Side-chain changes in a minibinder against a PTS subunit IIA

This site asks a binder to cover exposed hydrophobic side chains and the edge of a β-strand while accommodating the histidines and acidic residues among them, which are costly to take out of water. The target is PTS sugar transporter subunit IIA from Bacillota, and the binder is a 92-residue minibinder. All structures and outcomes here come from a structural model and are plausible but untested predictions.

Target sequence: VVAPFDGTIVTLFPTTHALGLISDNGTELLIHIGIDTVQLEGEGFEAFVKQGDRVKKGQTLVTFDLEGIKKAGFSTQIPIVVTNTADYLDIL

Starting binder: QHWRIIRGPDVDWDRLLGGEEEPRNPDLRAIRRVFREIEPLRAELAARAAREGSPELERQVRFYSRILDHPANTTIIFAESAEDIDAALASL

The binder meets the target with its second, third and fourth helices and its second strand. Each design is made from the baseline, the best sequence so far, and its changes are carried forward only if it ranks better.

The first design makes T74->V and I76->V in the binder's strand, where T74 rests on target V81 and I76 grazes target P79, I80 and V81. It ranks about level with the baseline. V74 keeps the same partner and V76 meets target P79. Both replacements are β-branched like the originals, which probably makes them easy to accommodate.

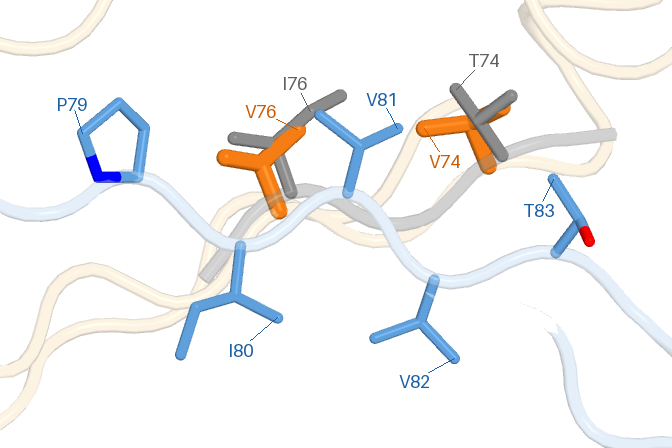
T74->V and I76->V beside target P79 to T83, with old side chains gray, new ones orange and target residues blue. Only one of the repeated predictions is pictured each time, with dashes for its possible hydrogen bonds; only those that persist from model to model count as bonds in the text.

In helix 2, A30->Y enlarges a residue lying against target I35, while E37->D shortens one that hydrogen-bonds to target H17 and H32 and leans on H32 and V38. The pair is predicted to destabilize the complex. Y30 adds contact with target Q77, and D37 keeps both hydrogen bonds but no longer lies against H32. Lost packing or the tyrosine's bulk could be responsible.

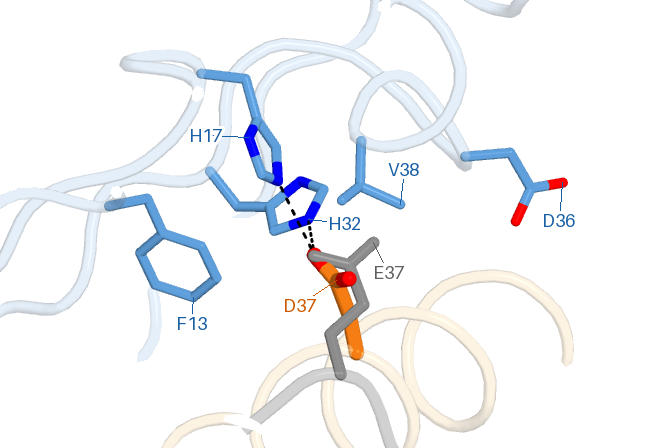
E37->D with target H17, H32 and V38.

Next, A30->K, beside target I35, comes with F63->Q in helix 3. The F63 ring covers target V10, T11, G20, E28, L29 and L30. This design ranks worse. K30 gains a hydrogen bond to target Q77, and Q63 gains one to the backbone of target L29 but covers only V10 and G20. The new polar bonds apparently cannot make up for the ring.

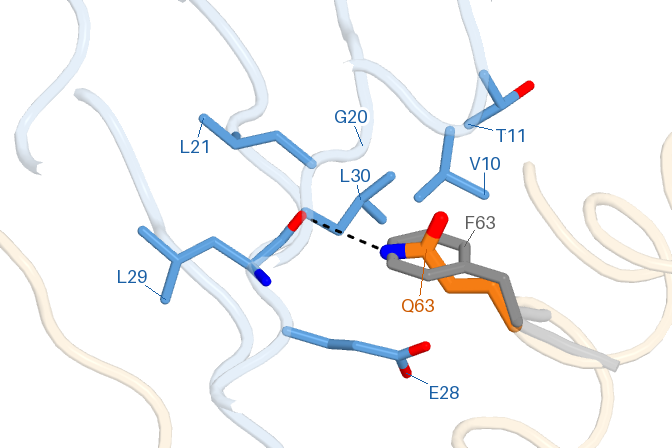
F63->Q with target V10, G20, L29 and L30.

F63->E puts an acid on that same patch, and E80->K reverses a loop charge at the fringe of target T76 and Q77. The model predicts a less stable complex. K80 finds no lasting partner, while E63 rests only on target V10 and sits near target E28. Charge repulsion probably compounds the loss of coverage.

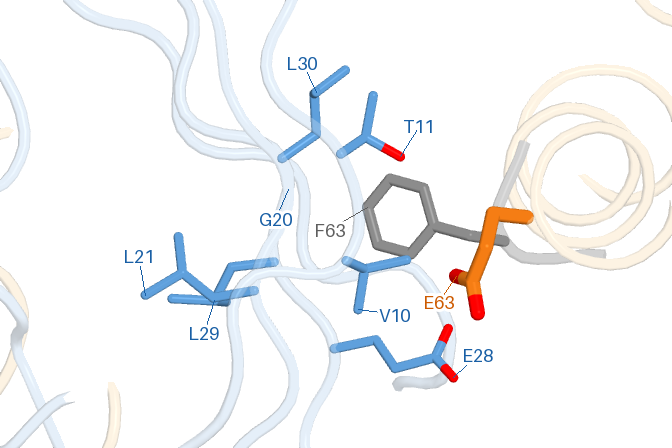
F63->E with target V10, G20 and E28.

A30->Y, over target I35, is now paired with R66->Y, which replaces an arginine salt-bridged to target E28. The result ranks below the baseline. Y30 still touches I35, but Y66 hardly reaches E28. The missing salt bridge is a plausible cause, although Y30 appears in both this design and the earlier one with D37 and may share the blame.

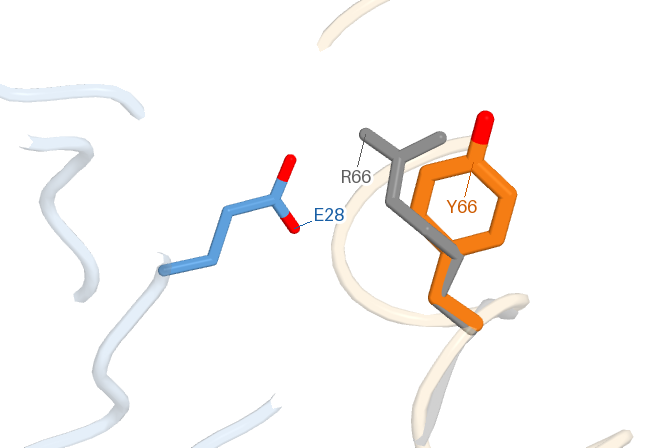
R66->Y beside target E28.

E56->A trims a residue that skims target Q51, and L92->M alters the binder's C-terminal residue, which sits on target V82. Predicted stability is essentially unchanged. A56 remains marginal and M92 shifts to target T85, seemingly trading one peripheral contact for another.

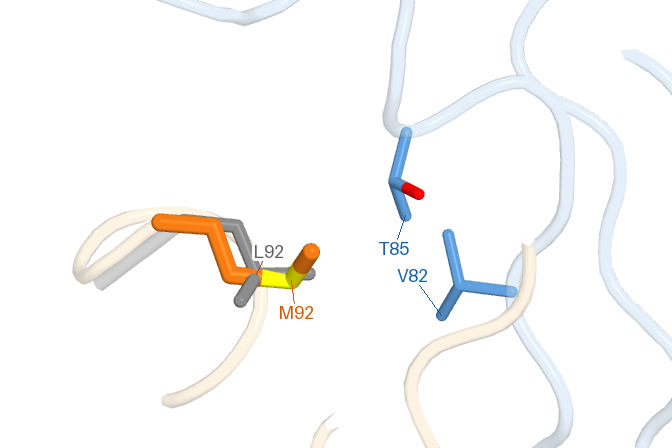
L92->M with target V82 and T85.

F63->I and R66->K change the ring over target G20 and the salt bridge to target E28, keeping one hydrophobic and the other positive. Together they rank worse. K66 preserves the bridge and reaches target T83, but I63 only brushes the patch, and binder A79 loses its backbone hydrogen bond to target I78. The likely lesson is that a branched side chain cannot lie over a glycine as a flat ring does.

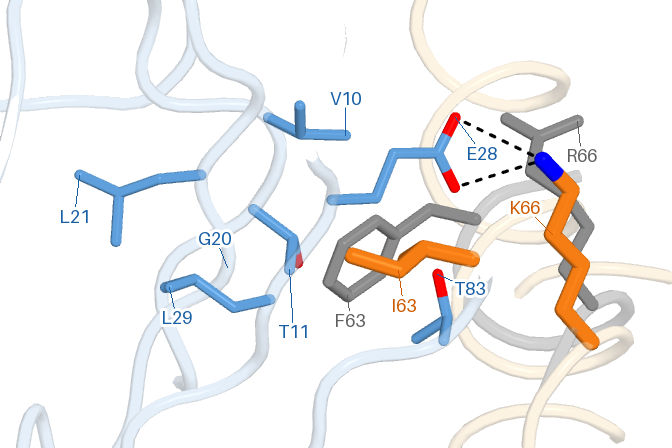
F63->I and R66->K with target G20, E28, L29 and T83.

L41->Y changes a helix 2 residue touching target F13, and D86->E lengthens a helix 4 residue that scarcely meets target P4. This combination is predicted to stabilize the complex, and both changes enter the baseline. Y41 spans target F13 and P14, while E86 forms a salt bridge with target K57. Aromatic rings sit well against proline, and glutamate reaches farther than aspartate, so either change could contribute.

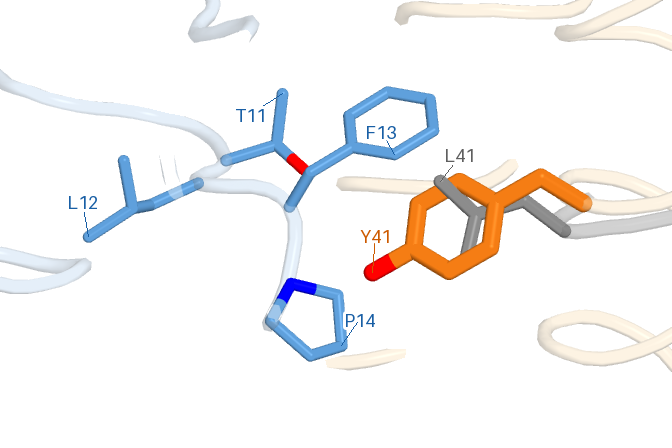
L41->Y beside target F13 and P14.

Y41->L then swaps the ring on target F13 and P14 back to leucine, while E56->L replaces a glutamate now hydrogen-bonded to target Q51. The design ranks worse than the new baseline. L41 touches F13 alone, and L56 stays against Q51, bonding through its backbone. This supports a role for the tyrosine, though the second change prevents a clean assignment.

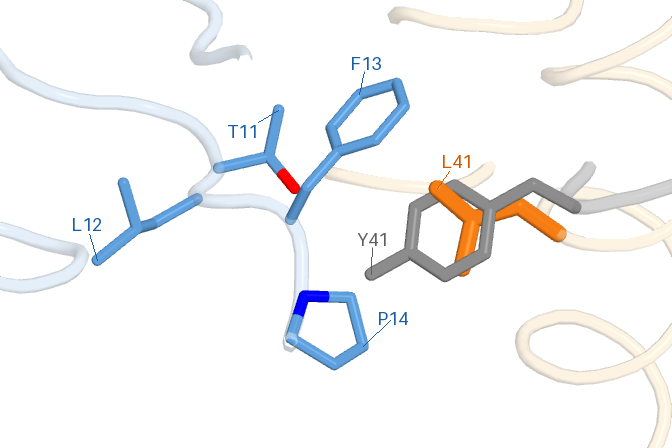
Y41->L beside target F13 and P14.

Q60->A shortens a side chain hydrogen-bonded to target T11, and T74->A shortens one resting on target V81. The ranking hardly moves, so neither is kept. Both alanines make only glancing contact, suggesting that the original interactions contribute little. An exposed hydrogen bond often gains little over one to water.

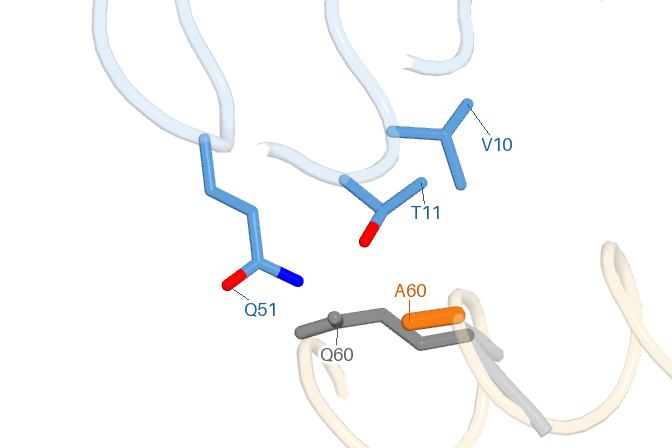
Q60->A with target V10, T11 and Q51.

A30->S adds a hydroxyl beside target I35, and N73->A trims a loop residue in faint contact with target V82. The complex is predicted to be about as stable as before. S30 hydrogen-bonds to target Q77 and A73 stays at the margin, so this extra bond appears to offer little.

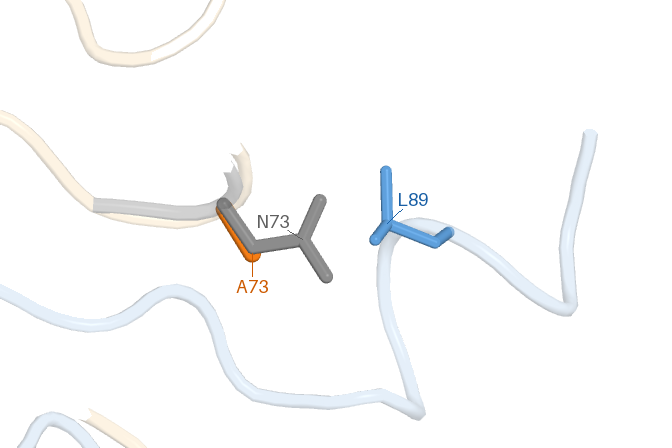
Binder N73->A with target L89.

V34->R replaces a small hydrophobe against target H32, and Q60->R replaces the glutamine bonded to target T11. The design ranks far worse. R34 hydrogen-bonds to H32 and R60 to target T11 and Q51, but binder R33 and F35 lose their respective contacts with target I35 and V81. A long, charged side chain at 34 may crowd helix 2 and be costly to bury, though R60 cannot be excluded.

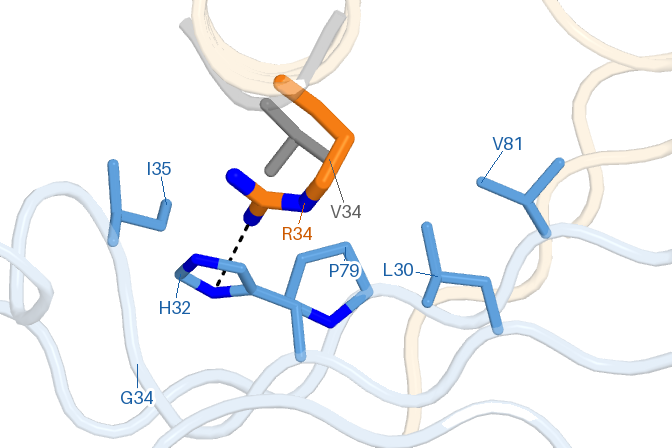
V34->R among target H32, I35, P79 and V81.

Q60->A, at the contact with target T11, returns alongside L89->V in helix 4, where the leucine touches target P4, F5, L29 and V82. This ranks better, and both changes join the baseline. V89 sits against target P4, L29 and I80, and binder A82 gains contact with target V1. A smaller side chain may let the helix seat more snugly. Since A60 makes little contact and was part of a neutral pair earlier, V89 is the likelier contributor, but it is not tested alone.

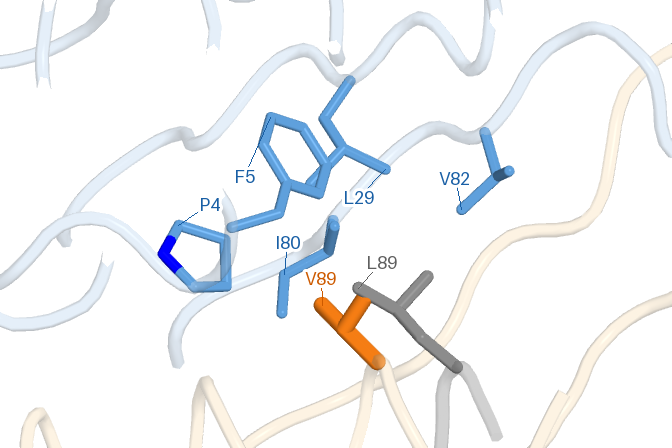
L89->V among target P4, F5, L29, I80 and V82.

E37->Q neutralizes the partner of target H17 and H32, while L92->V shortens the residue on target V82. There is no appreciable change in rank. Q37 keeps both hydrogen bonds and touches target F13 and V38, and V92 stays on V82. Reach and hydrogen bonding seem to matter more than charge at 37.

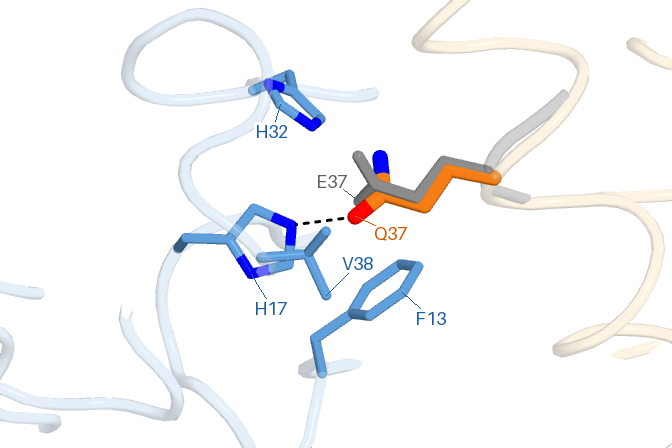
E37->Q with target F13, H17, H32 and V38.

F35->W enlarges a ring lying on target V81, and S81->W enlarges a loop residue that just reaches target I78. The two are predicted to destabilize the complex. W35 retains its partner and W81 meets target F64 and L66, while binder V34 leaves target P79. These contacts do not clearly explain the result.

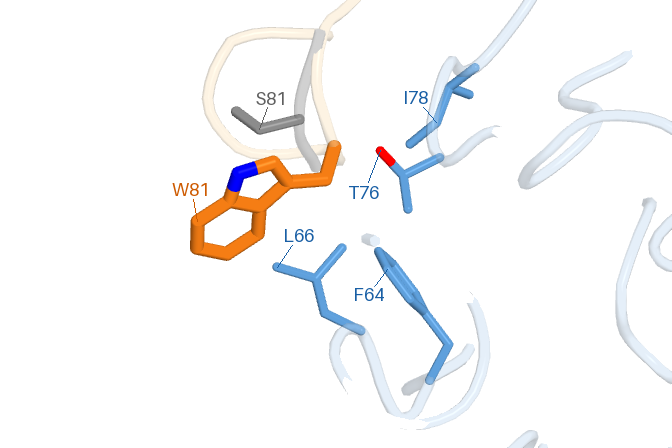
S81->W with target F64, L66, T76 and I78.

E37->Q, at the target histidines, is next combined with I38->L, whose isoleucine touches target F13 and L30. This ranks alongside the baseline. Q37 again bonds to both histidines and L38 keeps both partners, although binder I67 loses contact with L30. Position 38 apparently accepts either aliphatic shape.

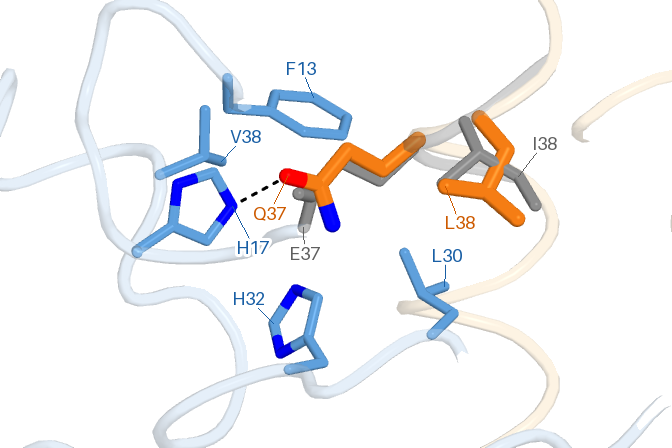
E37->Q and I38->L with target F13, H17, L30 and H32.

In the strand, T74->L changes the residue on target V81, and T75->V changes one that hydrogen-bonds to target T85 and pairs its backbone with target V82. Predicted stability stays much the same. L74 extends to target T83, and V75 makes a nonpolar contact with T85. The backbone pairing survives, which may explain the tolerance.

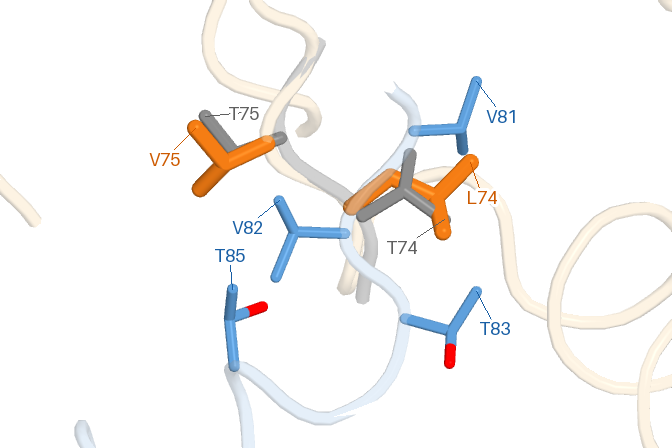
T74->L and T75->V along target V81, V82, T83 and T85.

E37->A truncates the side chain bonded to target H17 and H32, and F63->M puts a flexible chain in place of the ring over target G20. A large destabilization is predicted. A37 has no persistent target contact. M63 covers most of the old patch but misses target T11, and binder R66 no longer lies against target E28. Losing the histidine bonds is probably costly, though methionine may add to the damage.

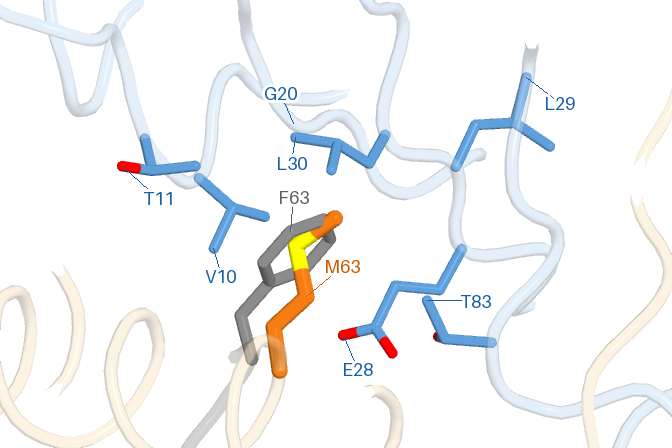
F63->M with target V10, T11, G20, E28, L29 and L30.

Y64->S replaces a helix 3 ring that lies on target T11 and F13 and hydrogen-bonds to T11, while A82->M enlarges a residue against target V1 and F64. The design ranks much worse. S64 makes no lasting contact, binder I38 loses target F13, and M82 lies on target V1 and V2. The aromatic cluster around F13 probably suffers, and methionine may also fit poorly under helix 4.

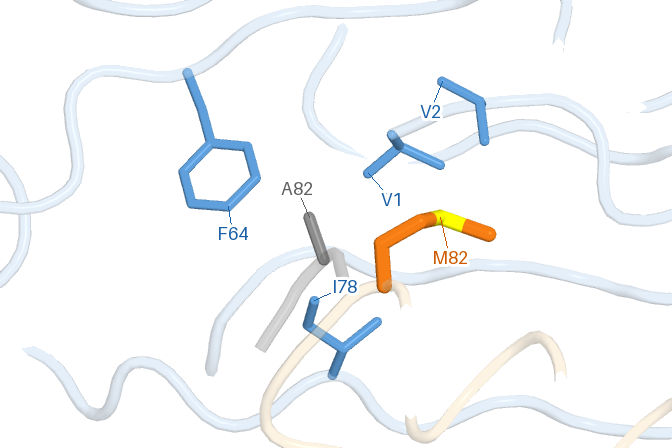
A82->M with target V1, V2, F64 and I78.

The best design overall carries L41->Y, Q60->A, D86->E and L89->V. It ranks far better than the start, and its interface is predicted with confidence.

Final binder: QHWRIIRGPDVDWDRLLGGEEEPRNPDLRAIRRVFREIEPYRAELAARAAREGSPELERAVRFYSRILDHPANTTIIFAESAEDIEAAVASL

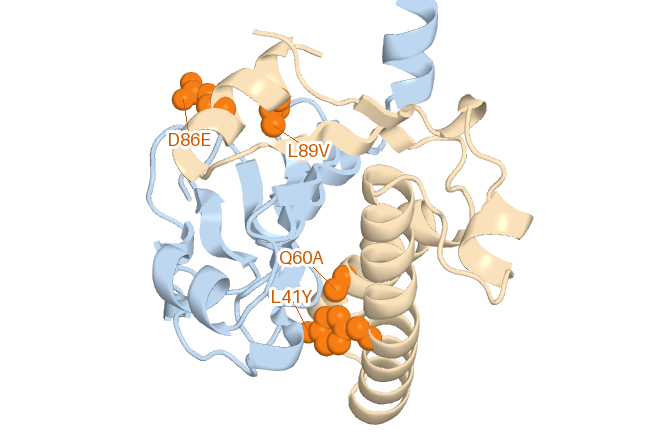
The final complex, with the target pale blue, the binder pale orange and side chains that differ from the start as orange spheres.

The predictions favor a binder with aromatic rings on the target's hydrophobic face: phenylalanine at 63 over target G20 and its neighbors, and tyrosines at 41 and 64 around target F13. They favor glutamate or glutamine at 37 for the target histidines, a positive residue at 66 for target E28, and glutamate at 86 for target K57. Compact hydrophobes suit 34 and 89, and isoleucine or leucine suits 38. Binder residues 75, 77 and 79 hold the target's strand through their backbones, while the side chains at 74 to 76 have some latitude and 60 can be as small as alanine.

Because every change comes paired with another, these assignments remain inferences. The things to avoid appear to be a nonaromatic residue at 63, a short side chain at 37 or 64, arginine at 34, and added bulk at 30, 35, 81 or 82.